The target is a RelE/ParE family plasmid stabilization system protein from Collinsella.

Target sequence: MAYRLSISREAQREYRDIVSYLVDVLRGPQAARHFMSEFERQVSIVRDQPEAFELCHLPELAARGYRSVAVMRYTVLYKVIADRVVIAHIFHQSQDYACLV

Starting nanobody binder, numbered sequentially along its chain: QLQLVESGGGLVQAGGSLRLSCTASGSVSGWGWFRQGPGKEREFVAYIVKLIDFTYYADSVKGRFTISRDNAKNTLYLQMNSLKSEDTAVYYCAASRGFDFDNLVWGKGTRVTVSS

The two are predicted to dock like this:
């Protein structure tokens, strides 16, 4: 069964910011390419098997149905809504992101 | 096998414009443009990641070049405006198969010469 995949405007912006940071600030184009590769690989798994990853470890977000998957040092937050998988946010794992969702 | 065919290169005066095209024989996850100027190493120009609808440009071309795609024609474009002599290079289309952005498939290249 194939789910429809949606990527929020917020997640798109966060992705752009992460890649730009890795390339421009850290001068790490290999890290940026690795992030891009791992993001696509993990999102492919999420789309095919959206319940393969656990609910987010933050109780506030878990209660709202958010699940999480790691991509390097970043956390990708997503929800399953009917036949759709919505990629909602991408945050650095050290951020206090519960108040930003 | 994924094959990439570039077109649109040529001779143009400084300040002019060119549009490059790259047609892929199969599905790509992301693709973009690189260039190699005389006596220089190949350098990144612009890239699109299809899944996220993400575009990224080298600082040297921001504001002057626009990358775009036509999914129905499986074709990537590079609109190059306000061309400078330092833009003279062989331009290569490159694409990732599946999700492997570390091992790109390359086209043969198309030459762009910017004269003063």

All structures and binding effects described here are computed predictions, not measurements.

## Y56N+D100T

What happens when the binder's Y56 becomes asparagine and its D100 becomes threonine? Computed binding goes down, so the starting design remains the parent sequence. Y56 had rested against target V23 and hydrogen-bonded to target D24, while D100 only grazed target S37. The variant cannot be placed reliably. Losing the large ring seems the likelier cause, but the swaps are not tested separately.

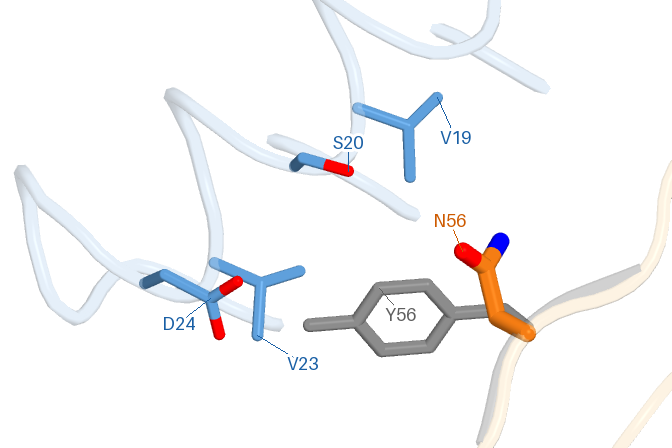
Y56N laid onto the parent's pose, with the old side chain gray, the new one orange and target V19, S20, V23 and D24 blue. Only one of the repeated predictions is pictured each time, with dashes for its possible hydrogen bonds; the discussion ignores those that don't recur across predictions.

## F99Y

Does adding a hydroxyl to F99, in the binder's third binding loop (CDR3), matter? Predicted affinity is about the same, and the parent sequence keeps phenylalanine. Tyrosine preserves the backbone hydrogen bond to target S37 and the packing against target E40 and R41. Contact with target S44 disappears, which suggests it contributes little.

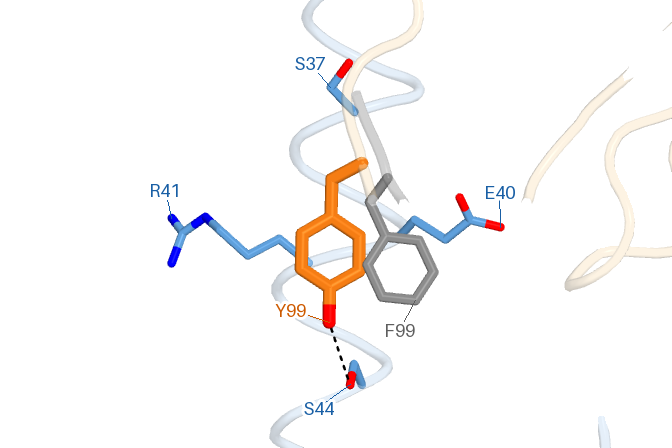
F99Y beside target S37, E40, R41 and S44.

## L51M+Y56N

How does the binder fare with methionine at 51 and asparagine at 56? The calculation disfavors the pair, and neither swap is kept. L51, in CDR2, had nestled between the target's strand residues L5 and I7 and helix residues E40 and V43. No dependable pose shows where methionine goes, and Y56N again removes the ring that met target V23, so either swap could be responsible.

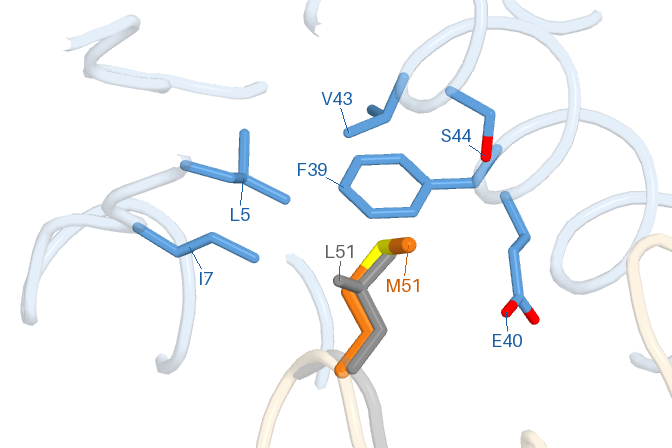
L51M among target L5, I7, F39, E40, V43 and S44.

## S29Y+F101M

What if the binder gains a ring at 29 and gives one up at 101? This variant is predicted to bind more weakly and is set aside. S29 only brushed target E40, whereas F101 lay along target M36, S37 and E40, with a backbone hydrogen bond to S37. Flexible methionine may cover that helix less well than a flat ring, though the new pose is uncertain and S29Y could also contribute.

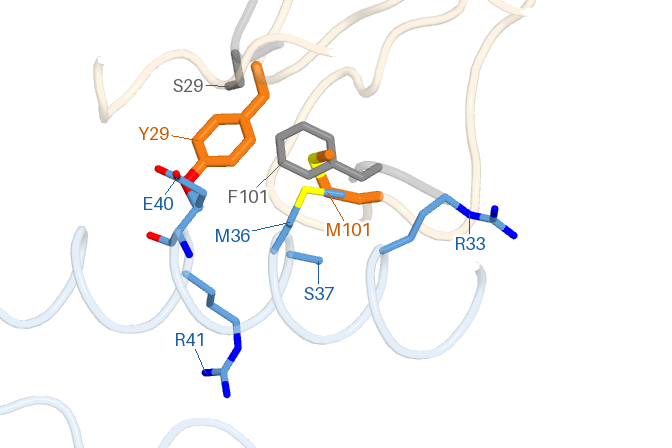
F101M and S29Y with target R33, M36, S37, E40 and R41.

## V49Y+F54E

What comes of tyrosine at binder position 49 and glutamate at 54? Predicted affinity is lower, and the parent sequence stands. V49 had only glancing contact with target Y15, M36 and E40, while F54 leaned on the target helix at Y15, R16 and V19. The new contacts are unresolved. Burying a charge beside Y15 and V19 may be costly, or the tyrosine may crowd the interface.

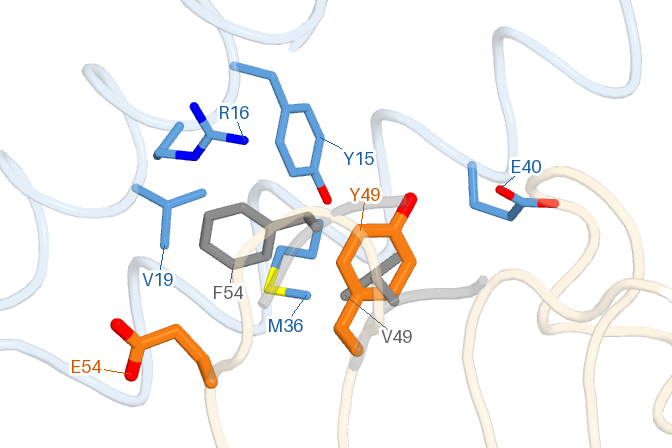
V49Y and F54E with target Y15, R16, V19, M36 and E40.

## L51K+D102Q

How does the binder respond to a positive charge at 51 and a neutral amide at 102? By the model it is less likely to bind, so both swaps are dropped. Lysine replaces the leucine that met the target's hydrophobic L5, I7 and V43, and glutamine cannot reproduce D102's salt bridge to target R33. Either could matter, and the variant has no trustworthy pose to inspect.

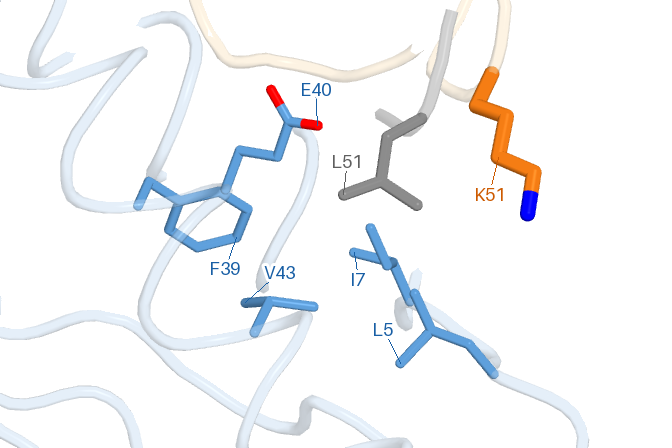
L51K with target L5, I7, F39, E40 and V43.

## I52Q+F99N

What do polar amides do at binder positions 52 and 99? Computed binding falls, leaving the parent sequence unchanged. I52 had been tucked among target I7, Q12, Y15 and F39, and F99 had covered target E40, R41 and S44. The variant's placement is unclear, but amides are costly to take out of water and may be poor substitutes for those packing surfaces.

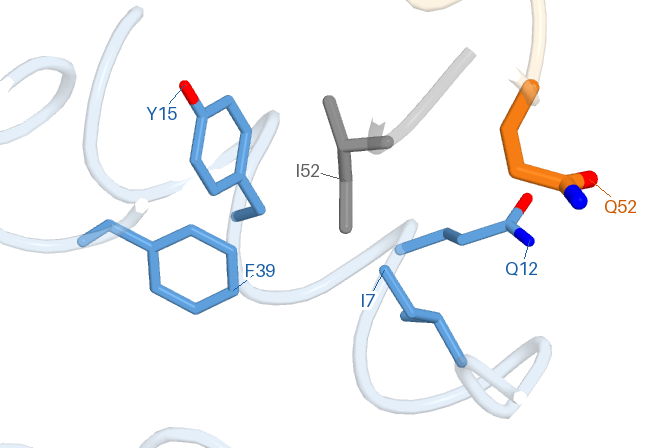
I52Q laid onto the parent's pose, near target I7, Q12, Y15 and F39.

## L51N+F101R

What about asparagine at binder position 51 with arginine at 101? The pair is disfavored by the calculation and is not carried forward. Both swaps replace hydrophobic side chains, one that reached target L5, I7 and V43 and one that reached target M36. Arginine could in principle pair with target E40, but no reliable structure supports that idea.

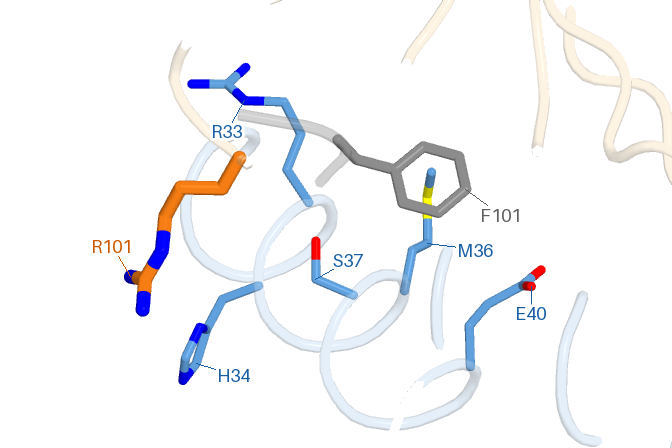
F101R laid onto the parent's pose, near target R33, H34, M36, S37 and E40.

## K50V+F99H

What follows when the binder takes valine at 50 and histidine at 99? Computed binding goes up sharply, and this variant becomes the parent sequence. Neither lysine nor valine at 50 touches the target consistently. H99 retains the backbone hydrogen bond to target S37 and still lies against target E40 and R41, though no longer S44.

These contacts do not explain so large a gain. Valine might steady CDR2, or a polar ring might suit the charged helix surface, but neither swap can be credited alone.

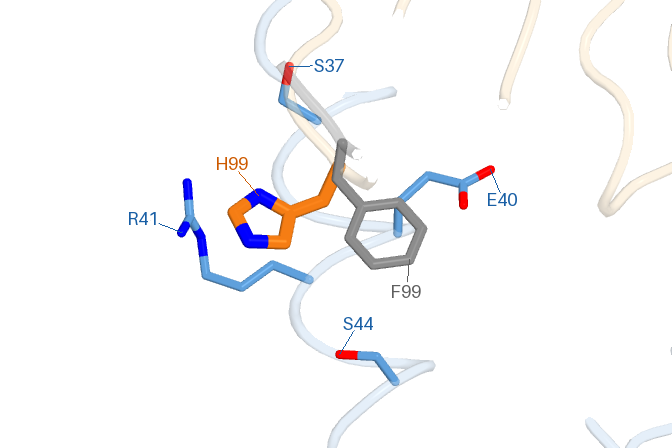
F99H beside target S37, E40, R41 and S44.

## T55W+Y56H

How do tryptophan at 55 and histidine at 56 affect this binder? It is predicted to bind more weakly, so T55 and Y56 stay. W55 loses threonine's backbone hydrogen bond to target R16 and finds no lasting contact. Y56 had packed against target S20 and V23 and hydrogen-bonded to D24, whereas H56 merely skims S20 and D24. Binder F101 gains target R33, but binder L51 loses target L5 and V43, suggesting a wider shift.

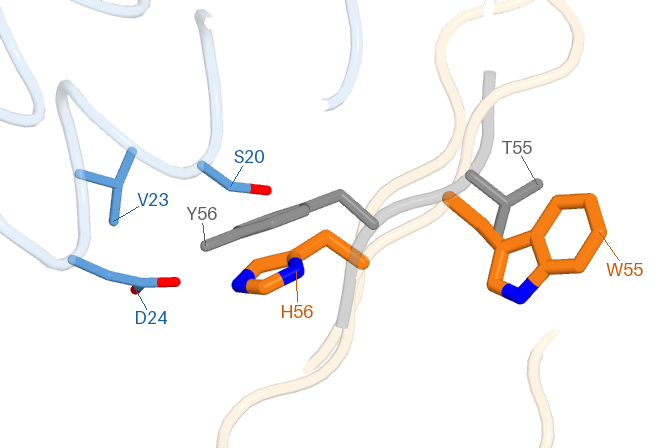
Y56H and T55W with target S20, V23 and D24.

## I52S

What does serine alone do at binder position 52? Predicted affinity is far lower, and isoleucine is retained. Small, polar serine has little surface to offer target I7, Q12, Y15 and F39, which surrounded I52, and no convincing pose emerges. This isolated swap suggests that hydrophobic filling here is central to the interface, consistent with the earlier pair containing I52Q.

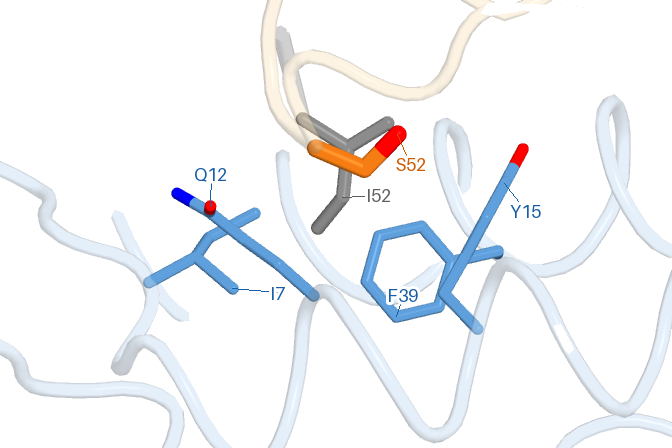
I52S among target I7, Q12, Y15 and F39.

## F54V

What if the binder's F54 becomes the smaller, still hydrophobic valine? The variant is predicted to bind more tightly and takes over as the parent sequence. V54 keeps target Y15 and R16 while trading V19 for Q12. Binder V49 now rests against target Y15, and binder Y56 meets target R16, giving up S20, V23 and its hydrogen bond to D24. A smaller side chain may let its neighbors settle differently on this helix, and the D24 bond appears dispensable.

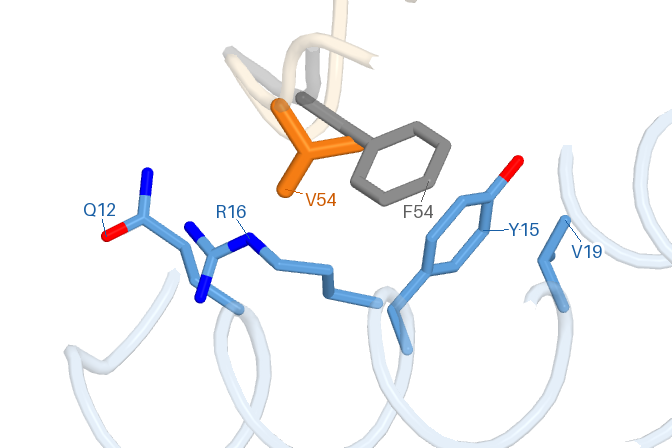
F54V beside target Q12, Y15, R16 and V19.

## Y56W+D102L

Where do tryptophan at 56 and leucine at 102 take the binder? Predicted affinity is higher, and both swaps join the parent sequence. Y56 had rested on target R16 and V19; W56 keeps those, reaches Y15 and M36, and hydrogen-bonds to S20. Binder T55 regains its backbone hydrogen bond to target R16.

D102 had by now only slight contact with target R33, H34 and S37, whereas L102 packs against R33 and H34. Broader nonpolar contact plausibly helps at both sites, although their shares are unknown.

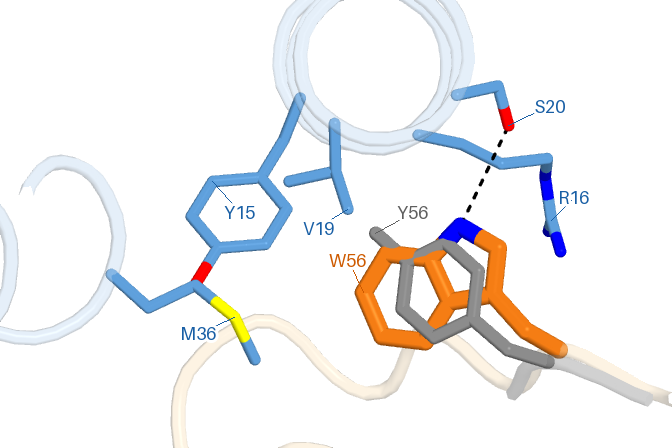
Y56W with target Y15, R16, V19, S20 and M36.

## L51K

What does lysine at binder position 51 do on its own? Computed binding drops steeply, so leucine stays. L51 had contacted target L5, F39, E40 and V43, but K51 retains only L5, and binder T55 loses its backbone hydrogen bond to target R16. Despite the nearby acidic E40, this largely hydrophobic patch of the target seems to accommodate a charge poorly.

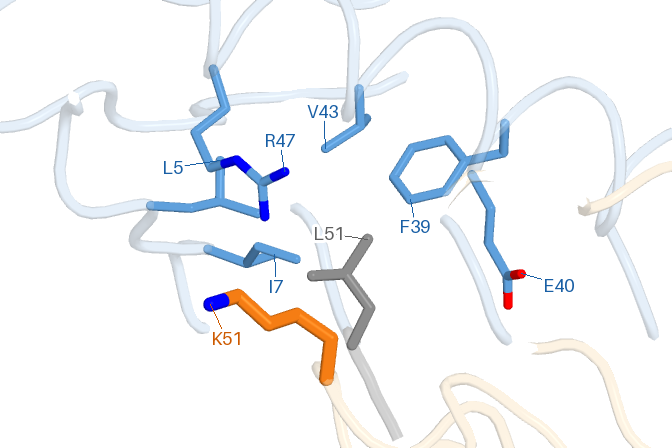
L51K with target L5, I7, F39, E40, V43 and R47.

## L104Y

Does tyrosine at 104, toward the end of the binder's CDR3, make a difference? By the model, this variant is less likely to bind, and it is not kept. L104 just reached target R33, while Y104 makes no persistent contact.

Binder H99 and F101 lose their backbone hydrogen bonds to target S37, which bonds to binder G98 instead. H99 also exchanges target R41 for M36 and gains a hydrogen bond to target E40. The cost may therefore be indirect, arising from a repositioned loop.

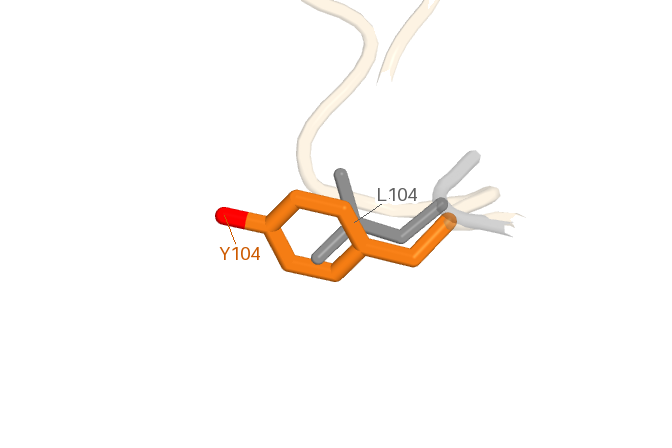
L104Y with the old binder laid onto the new pose and no target residue near enough to draw.

## F101R

How does arginine at binder position 101 fare as a single swap? The calculation strongly disfavors it, and the parent sequence keeps phenylalanine. F101 had covered target M36 and E40 while its backbone hydrogen-bonded to target S37. With arginine, the binder has no well-defined placement. An uncharged ring seems to suit this site, which also fits the pairs containing F101M and F101R.

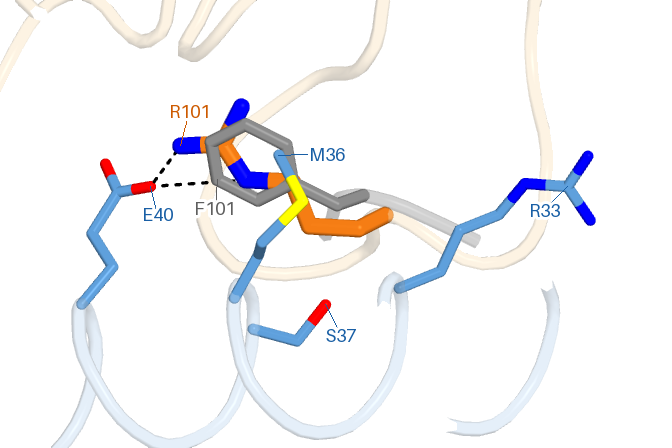
F101R beside target R33, M36, S37 and E40.

## What this target wants

The best design overall carries K50V+F54V+Y56W+F99H+D102L and is predicted to bind far more tightly than the starting design.

Final sequence: QLQLVESGGGLVQAGGSLRLSCTASGSVSGWGWFRQGPGKEREFVAYIVVLIDVTWYADSVKGRFTISRDNAKNTLYLQMNSLKSEDTAVYYCAASRGHDFLNLVWGKGTRVTVSS

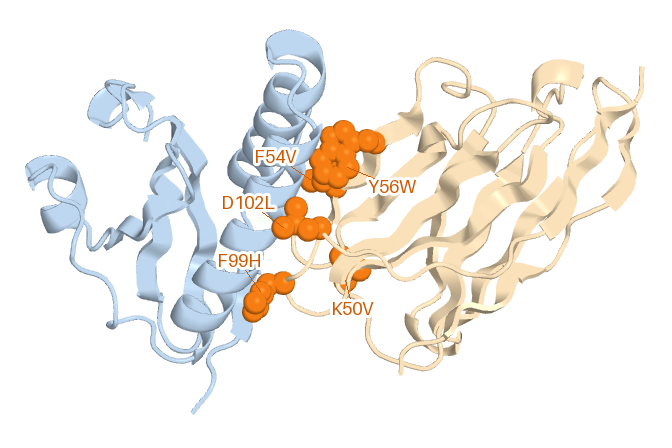
The whole final complex, with the target pale blue, the binder pale orange and side chains that differ from the start as orange spheres.

The predictions favor hydrophobic anchors on the binder: leucine at 51 against target L5, F39 and V43, isoleucine at 52 among target I7, Y15 and F39, and phenylalanine at 101 over target M36 and E40. Single swaps support each of these, as well as compact valine at 54 beside target Q12 and R16.

With support only from paired swaps, they also favor a broad tryptophan at 56 spanning target Y15, V19 and M36, leucine at 102 against target R33 and H34, and valine at 50 together with histidine at 99. The favored pose has backbone hydrogen bonds from binder 52 to target Q12, from 55 to R16, and from 99 and 101 to S37.

The calculations argue most strongly against a positive charge at binder positions 51 or 101, even with target E40 nearby, and against a small polar residue at 52. They also discourage a bulky ring at 104 and, less certainly, bulky rings at 49 or 55, an acid at 54, or smaller polar side chains at 56.